# Mutating a minibinder against a Catenibacterium M15 family metallopeptidase

The target was an M15 family metallopeptidase from Catenibacterium.

Target sequence: DFDKLEIYYQMRPLYDDYSYVDDTEYYIELLKNRGLSDKLIRSFFADACNNYSRYGLTTLMTQANNHEIFLIADPSSLLTTLNDTSYIGAYVPHNLVLMSDIHRLKYAMYLENDAYEALKKMIEAMPDDIAEDFYVKEAYESFNDFQYSNPALAGKDERQLGRTVSIASKSIAYQTFETSALSQWLEAHSYEYGFILRYPKRMASSTNHVYDSHYYRYIGKKTANKIYKENSCIEEYIQKEAVK

Starting binder sequence: MEEIVRKIIEVLDKAEENLHKILEELLSPPDPNSEESKELQKIIFERIDKIQEFPEKIEKKFKK

Structure prediction before any mutation:
């Protein structure tokens, strides 16, 4: 009664051998055991096969038996948030680019292309003294990067989405970054370029994260403007939109 | 050749990370604004910039 043919066709391009046949059967059964309907299973694969590699799907499905963890089939959404109850496995954004022409901690740093282009426009808009003080300390971190540095974060940290930067000052110590003219400029203007301060002090209960003056998240200009004007966060924005 | 280039970039990136750790010490109390501290900060940033130019030149040369 359940039509699996479409799911097999979606899985096949991820593989270079016939293993997709057995893996598809296994993954369908795992999702059935989570209580997903046939309709939800089909939509899960439609999203997941578009977003994940074979390796990405394998790592995502390792959490299928943990019913307290939400498996995110489409992490590419601009508003995706991650917490202790969500998981993206070894997801890799499709359009990562080297952060060319951006002052940064080290050479091999990457960002999703739309966030990268928006960041360049934001830097171009900075007064010269602010721009000269600016550098990116952190950006995209892969699942494997976290496996080596902090395994608890692998598949659970928003830096893996490729739309977050940690910004630092060349002249002000990292611990006191919030006192810098750079930090103040970013808080006043980043929303104009689609970035928000991800973990503001007054939103800690809603984000479930302590204040951090360094992290800026790309969510697009439309949503960034609304969040800025409402003095809110992604979590509250999503909750308000769901009530509508 | 690709593997050797990747290893070069990894070594240089680690050096940049270590230079930034030293920079953070210089920016921290007790004496971040002394003339000696500011001169060292400037020298370190100039070295970081130079280090980052090297992988760019290598990739341009070996991508063609």
């Amino acid at each position: 009664d359940f039509d699996k043919l479409e799911i097999y066709y979606q899985m096949r391009p991820l593989y270079d051998d016939y293993s997709y046949v057995d893996d598809t059967e296994y993954y369908i059964e795992l999702l059935k055991n989570r209580g997903l309907s046939d309709k939800l299973i089909r939509s899960f694969f439609a999203d997941a096969c578009n977003n994940y590699s074979r390796y990405g799907l394998t790592t995502l499905m390792t959490q299928a038996n943990n019913h307290e963890i939400f498996l995110i089939a489409d992490p590419s959404s601009l508003l995706t948030t991650l917490n202790d109850t969500s998981y993206i496995g070894a997801y890799v954004p499709h359009n990562l680019v080297l952060m060319s022409d951006i002052h940064r901690l080290k050479y091999a740093m990457y960002l999703e292309n739309d966030a990268y282009e928006a960041l360049k426009k934001m830097i171009e808009a900075m007064p010269d003294d602010i721009a000269e003080d600016f550098y990116v300390k952190e950006a995209y971190e892969s699942f494997n990067d976290f496996q080596y540095s902090n395994p608890a974060l692998a598949g659970k940290d928003e830096r893996q989405l490729g739309r977050t930067v940690s910004i630092a000052s060349k002249s002000i110590a990292y611990q006191t970054f919030e006192t810098s003219a750079l930090s103040q400029w970013l808080e006043a203007h980043s929303y104009e370029y689609g970035f928000i301060l991800r973990y503001p002090k007054r939103m800690a209960s809603s984000t479930n994260h302590v204040y951090d003056s360094h992290y800026y998240r790309y969510i697009g200009k439309k949503t960034a403007n609304k969040i800025y004007k409402e003095n809110s966060c992604i979590e509250e924005y999503i909750q308000k939109e769901a009530v509508k | 050749m690709e593997e050797i280039v990747r290893k070069i970039i990894e070594v240089l990136d680690k050096a940049e990370e270590n230079l930034h750790k030293i920079l953070e010490e210089l920016l921290s109390p007790p004496d971040p604004n002394s003339e000696e501290s500011k001169e060292l900060q400037k020298i370190i940033f100039e070295r970081i910039d130079k280090i980052q130019e090297f992988p760019e030149k290598i990739e341009k040369k070996f991508k063609k």

Every structure and outcome described here was predicted by a model, not measured in an experiment.

## Trial 1: E17V/H20E/E24Q

Three mutations fell on the binder's first helix. Glu17 had formed a salt bridge with target Lys106, His20 had rested against target Leu105 and Tyr135, and Glu24 had hydrogen-bonded to the backbone of target Tyr174.

This variant was predicted to bind far more loosely than the starting binder, which remained the working design. It could not be placed reliably on the target, and no single mutation could be blamed.

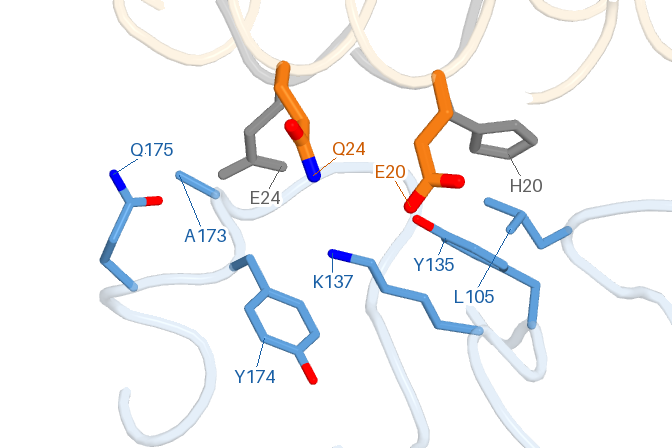
H20E and E24Q are overlaid on the earlier pose near target Leu105, Tyr135 and Tyr174, with old side chains gray, new ones orange and target residues blue. Each close-up shows one of several predicted models, with close polar atoms joined by dashes; the description keeps to bonds found in a majority of the models.

## Trial 2: E59Y

Glu59, on the binder's second helix, had touched target Tyr107 and hydrogen-bonded to it.

For E59Y, the predicted verdict on binding was unfavorable, and the mutation was dropped. The new tyrosine only grazed Tyr107, and binder Gln52 lost contact with target Lys106. Hydrogen bonds gained from binder His20 to the target's Leu105 backbone and from binder Glu56 to Tyr107 did not compensate. The bulky ring probably fitted this spot poorly.

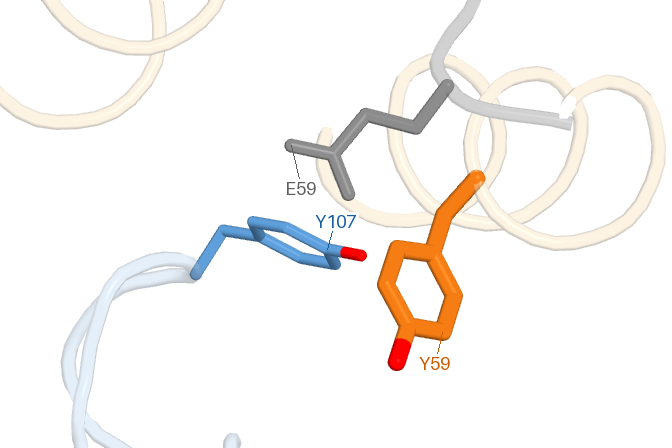
E59Y is shown beside target Tyr107.

## Trial 3: Q52I

Gln52, also on the binder's second helix, had hydrogen-bonded to the backbone of target Arg104 and leaned on target Lys106.

If tested, Q52I would be expected to come out far behind the working design, so it was discarded. No dependable complex emerged. Isoleucine branches close to the backbone, and this site may need a longer, more flexible side chain.

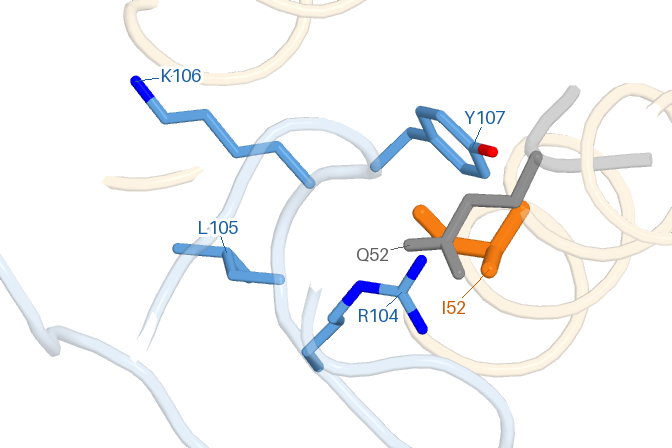
Q52I is shown with target Arg104 through Tyr107.

## Trial 4: E17S

Binder Glu17 had lain against target Lys106, pairing with its positive charge.

E17S appeared strongly detrimental to predicted binding and was not kept. The binder's placement became uncertain. Serine offers neither a charge nor much packing surface and favors helices less than glutamate, any of which might have mattered.

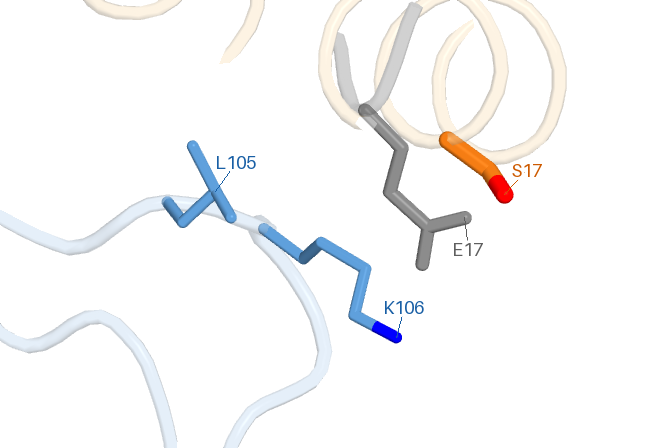
E17S is shown with target Leu105 and Lys106.

## Trial 5: F45L/Q52Y/E56T

Along the binder's second helix, Phe45 had contacted target Lys170, Gln52 had engaged target Arg104 and Lys106, and Glu56 had just brushed target Tyr107.

Modelled against the target, the variant showed a large loss in affinity and was set aside. Without a trustworthy structure, the contacts could not explain the loss or separate the three mutations.

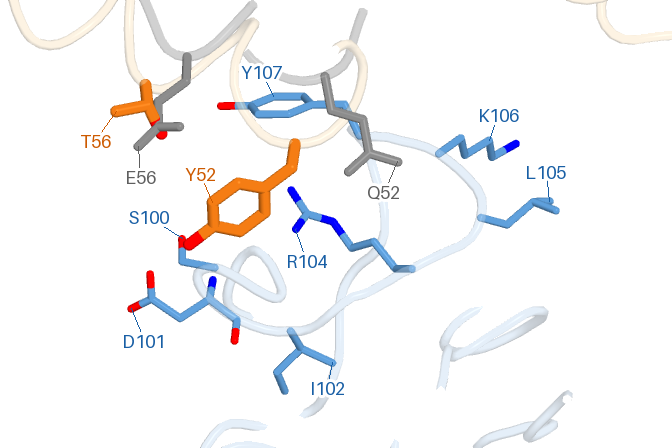
Q52Y and E56T are overlaid on the earlier pose near target Asp101, Arg104, Lys106 and Tyr107.

## Trial 6: E24Q/L27A/E59Q

Binder Glu24 had bonded to the backbone of target Tyr174, Leu27 had sat against target Ser171 and Ala173, and Glu59 had bonded to target Tyr107.

With these mutations, the binder was predicted to hold the target much less firmly, and the working design stood. No clear binding arrangement was found. Shortening the leucine may have removed useful hydrophobic contact, but that mutation was not isolated.

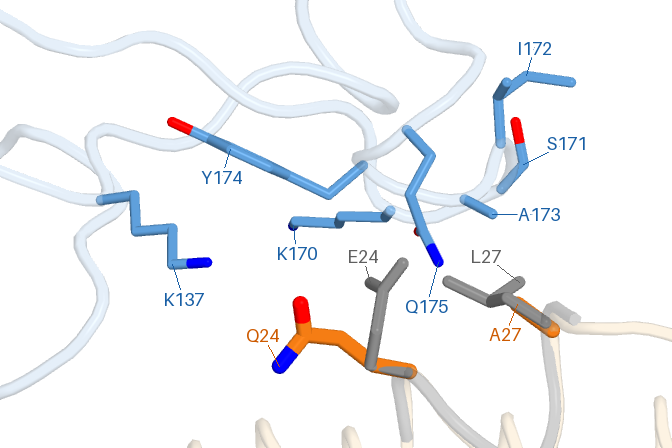
E24Q and L27A are overlaid on the earlier pose near target Ser171, Ala173 and Tyr174.

## Trial 7: E16K

Glu16, on the binder's first helix, had touched target Lys106 and hydrogen-bonded to the backbone of target Tyr107.

The E16K variant was predicted to bind about as tightly as the working design and was not adopted. The lysine bonded to the backbone of target Leu105, and binder Glu59 gained a hydrogen bond to target Ser100, while binder Gln52 let go of target Arg104 and Lys106. These gains and losses plausibly cancelled.

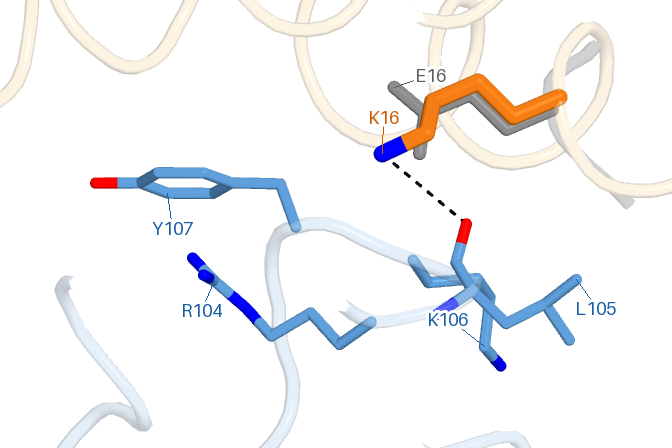
E16K is shown with target Arg104 through Tyr107.

## Trial 8: F45W

The ring of binder Phe45 had rested on target Lys170.

For F45W, the computed verdict on binding was favorable, and the variant became the working design. Tryptophan kept the Lys170 contact and also reached target Tyr135. Its larger ring system probably buried more surface by spanning the lysine's hydrocarbon chain and the nearby tyrosine.

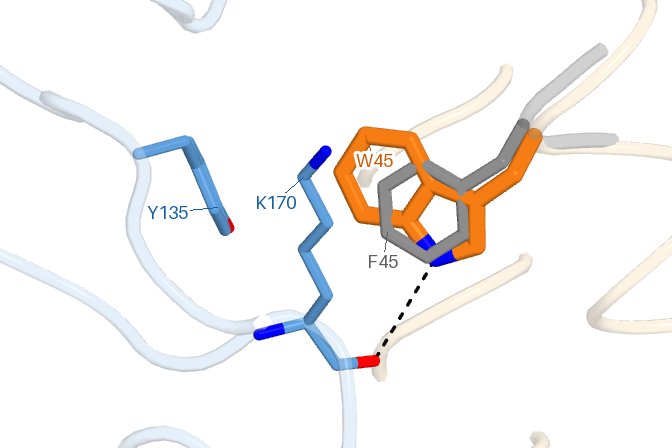
F45W is shown with target Tyr135 and Lys170.

## Trial 9: E24Q/Q52M/P55A

In the new working design, binder Glu24 had touched target Ala173 and Tyr174, bonding to the latter's backbone. Binder Gln52 had bonded to the backbone of target Arg104, and Pro55, on the second helix, had contacted target Tyr107.

If tested, this variant would be expected to finish ahead of the working design, and all three mutations were carried forward. Gln24 kept the backbone bond but lost the packing. Met52 traded a hydrogen bond for contact with target Arg104, Lys106 and Tyr107, while Ala55 stayed against Tyr107. Flexible methionine may have molded to this loop, and removing proline may have steadied the helix, but the credit belonged to the set.

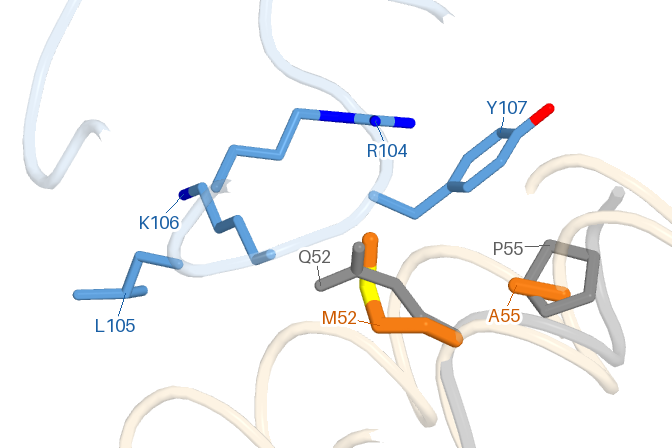
Q52M and P55A are shown with target Arg104 through Tyr107.

## Trial 10: E59V

By this point, binder Glu59 touched target Tyr107 without hydrogen-bonding to it.

E59V appeared inconsequential for predicted binding, and glutamate stayed. Valine maintained the contact, suggesting that modest packing sufficed here and the charge was dispensable.

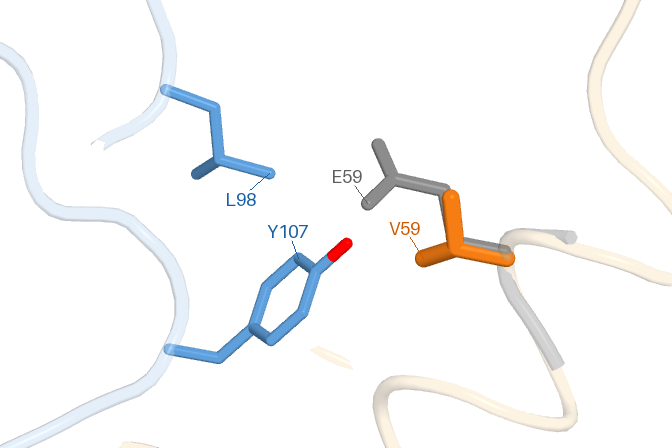
E59V is shown with target Leu98 and Tyr107.

## Trial 11: A55K

Binder Ala55 had set its methyl group against target Tyr107.

Modelled against the target, A55K showed a large loss in affinity and was rejected. Lysine still touched Tyr107, and binder Trp45 gained a hydrogen bond to the backbone of target Lys170. However, binder Ile9 lost contact with Tyr107, and binder Asp13 no longer nestled against target Lys106 or Tyr107. The long side chain probably crowded the loop away from the first helix.

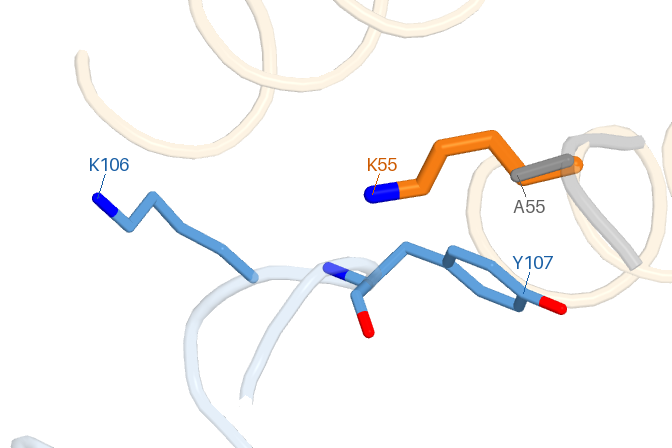
A55K is shown with target Lys106 and Tyr107.

## Trial 12: E17V

Binder Glu17 had retained its contact and salt bridge with target Lys106.

With E17V, the binder was predicted to hold the target about as firmly, and the working design was unchanged. Valine gave up Lys106 and settled against target Leu105. That hydrophobic contact, which serine could hardly supply, may have offset the lost charge pair. The improved interface might also have become more forgiving since E17S.

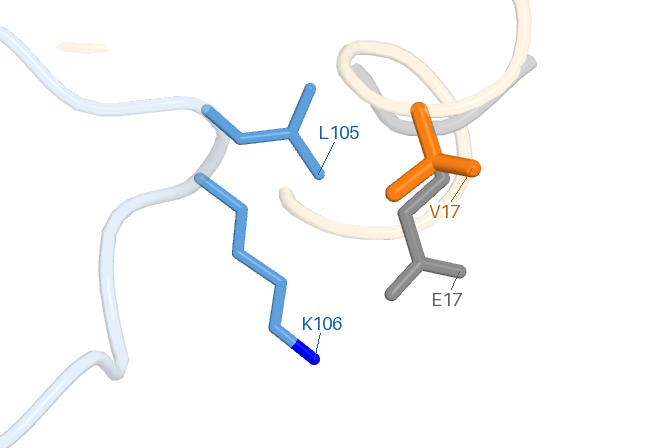
E17V is shown with target Leu105 and Lys106.

## Trial 13: D13N/E16R/Q24L

On the binder's first helix, Asp13 had hydrogen-bonded to the target backbone at Tyr107 and Ala108. Binder Glu16 and Gln24 had done likewise at target Tyr107 and Tyr174, respectively.

This variant was predicted to bind far more loosely and was dropped. It had no reliable position on the target. Disturbing several backbone bonds at once was a plausible cause, though each mutation's share remained unknown.

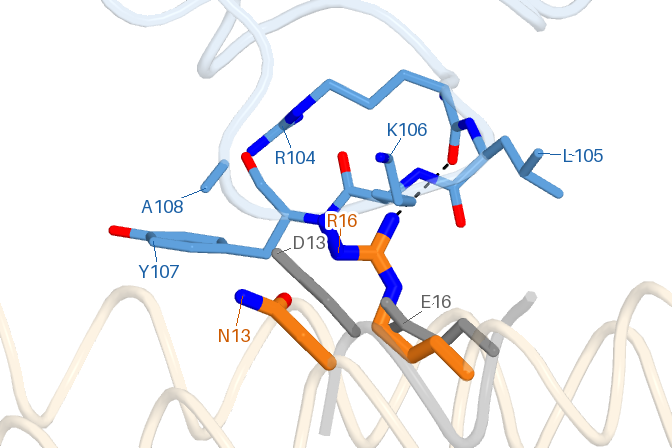
D13N and E16R are shown with target Arg104 through Ala108.

## Trial 14: E16M

Binder Glu16 had lain along target Lys106 while bonding to the backbone of target Tyr107.

For E16M, the predicted verdict on binding was favorable, and it joined the working design. Methionine kept the Lys106 contact without the hydrogen bond, and binder Glu56 now sat near the similarly charged target Asp101. These contacts did not explain the gain. Possibly methionine cost less to withdraw from water than either glutamate or lysine.

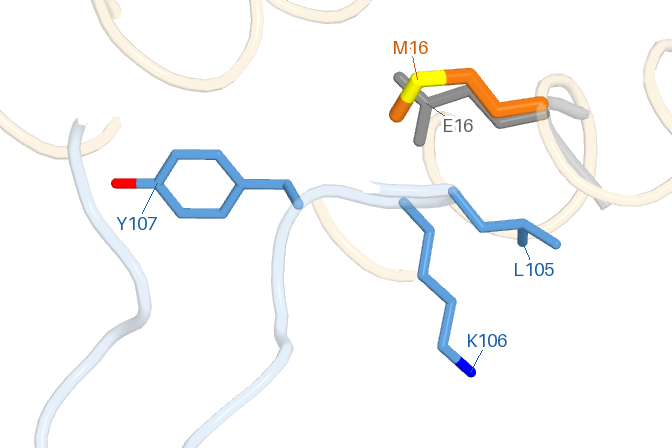
E16M is shown with target Leu105, Lys106 and Tyr107.

## Trial 15: D13L

Binder Asp13 had fitted against target Lys106 and Tyr107, bonding to the target backbone at Tyr107 and Ala108.

If tested, D13L would be expected to fall far behind the working design, so aspartate stayed. No convincing complex was obtained. Leucine's side chain cannot accept hydrogen bonds, so the mutation probably removed an anchor for the loop.

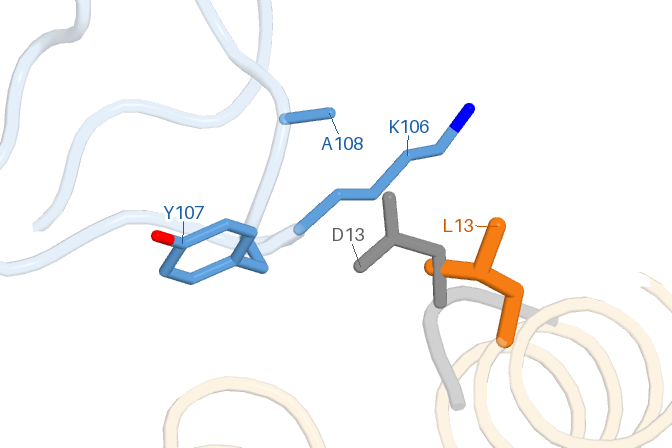
D13L is shown with target Lys106, Tyr107 and Ala108.

## Trial 16: E17V/H20E/E59D

Binder Glu17 had touched target Leu105 and formed a salt bridge with target Lys106. Binder His20 had contacted target Leu105 and Tyr135, bonding to the former's backbone, and binder Glu59 had rested on target Tyr107.

Together, the mutations appeared inconsequential for predicted binding and were not kept. Val17 touched Leu105 and Lys106 without a salt bridge. Glu20 kept the packing and lost the backbone bond, but gained a hydrogen bond to Tyr135 and a salt bridge with target Lys137. Asp59 hydrogen-bonded to Tyr107, and binder Gln24 gained packing against target Tyr174. The new interactions seemingly balanced those given up.

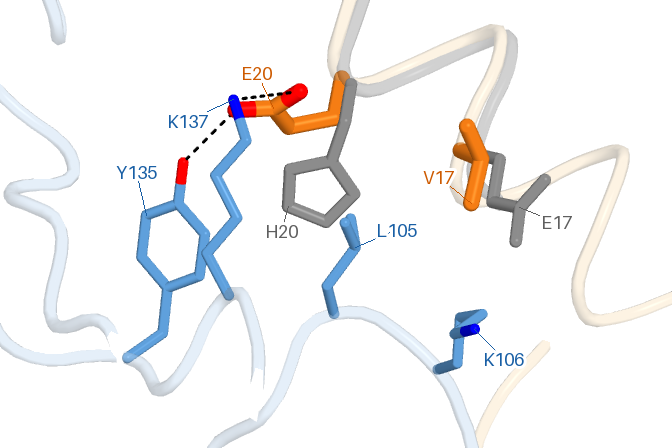
E17V and H20E are shown with target Leu105, Lys106, Tyr135 and Lys137.

## The final design: E16M/E24Q/F45W/Q52M/P55A

The best design came from trial 14. It was predicted to bind far better than the starting binder, with a confidently modelled interface.

Final binder sequence: MEEIVRKIIEVLDKAMENLHKILQELLSPPDPNSEESKELQKIIWERIDKIMEFAEKIEKKFKK

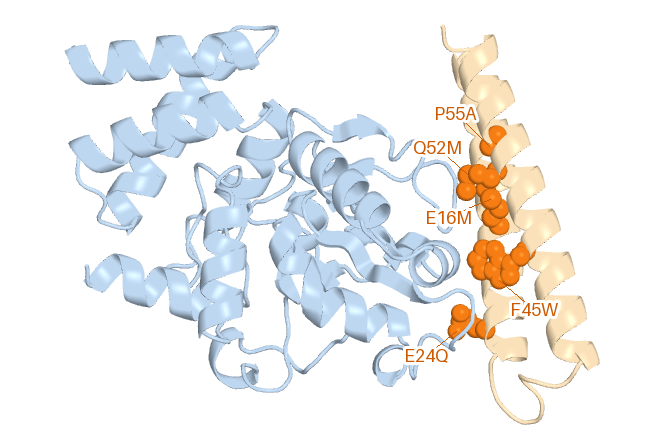
The final complex is shown with the target pale blue, the binder pale orange and side chains that differ from the start as orange spheres.

## What this target wants from a binder

The predictions favored a close fit around the target loop from Arg104 to Ala108. On the binder, that meant aspartate at 13 to bond to the loop's backbone, flexible nonpolar methionines at 16 and 52, and Ile9 and a small Ala55 against target Tyr107. Met52 and Ala55 arrived together with Gln24, so their separate benefits were unresolved.

Beyond that loop, the favored binder set a large aromatic, Trp45, against target Tyr135 and Lys170. It also kept His20 against target Leu105 and Tyr135, a hydrogen-bonding Gln24 at the backbone of target Tyr174, and a hydrophobic Leu27 against target Ser171 and Ala173.

Binder positions 17 and 59 each accepted glutamate or valine in the improved design. The predictions argued against leucine at 13 and lysine at 55 and, in the starting binder, against serine at 17, isoleucine at 52 and tyrosine at 59. Overall, they favored adding well-fitted packing while preserving the binder's Asp13 anchor, whereas a new hydrogen bond or salt bridge did not guarantee a gain.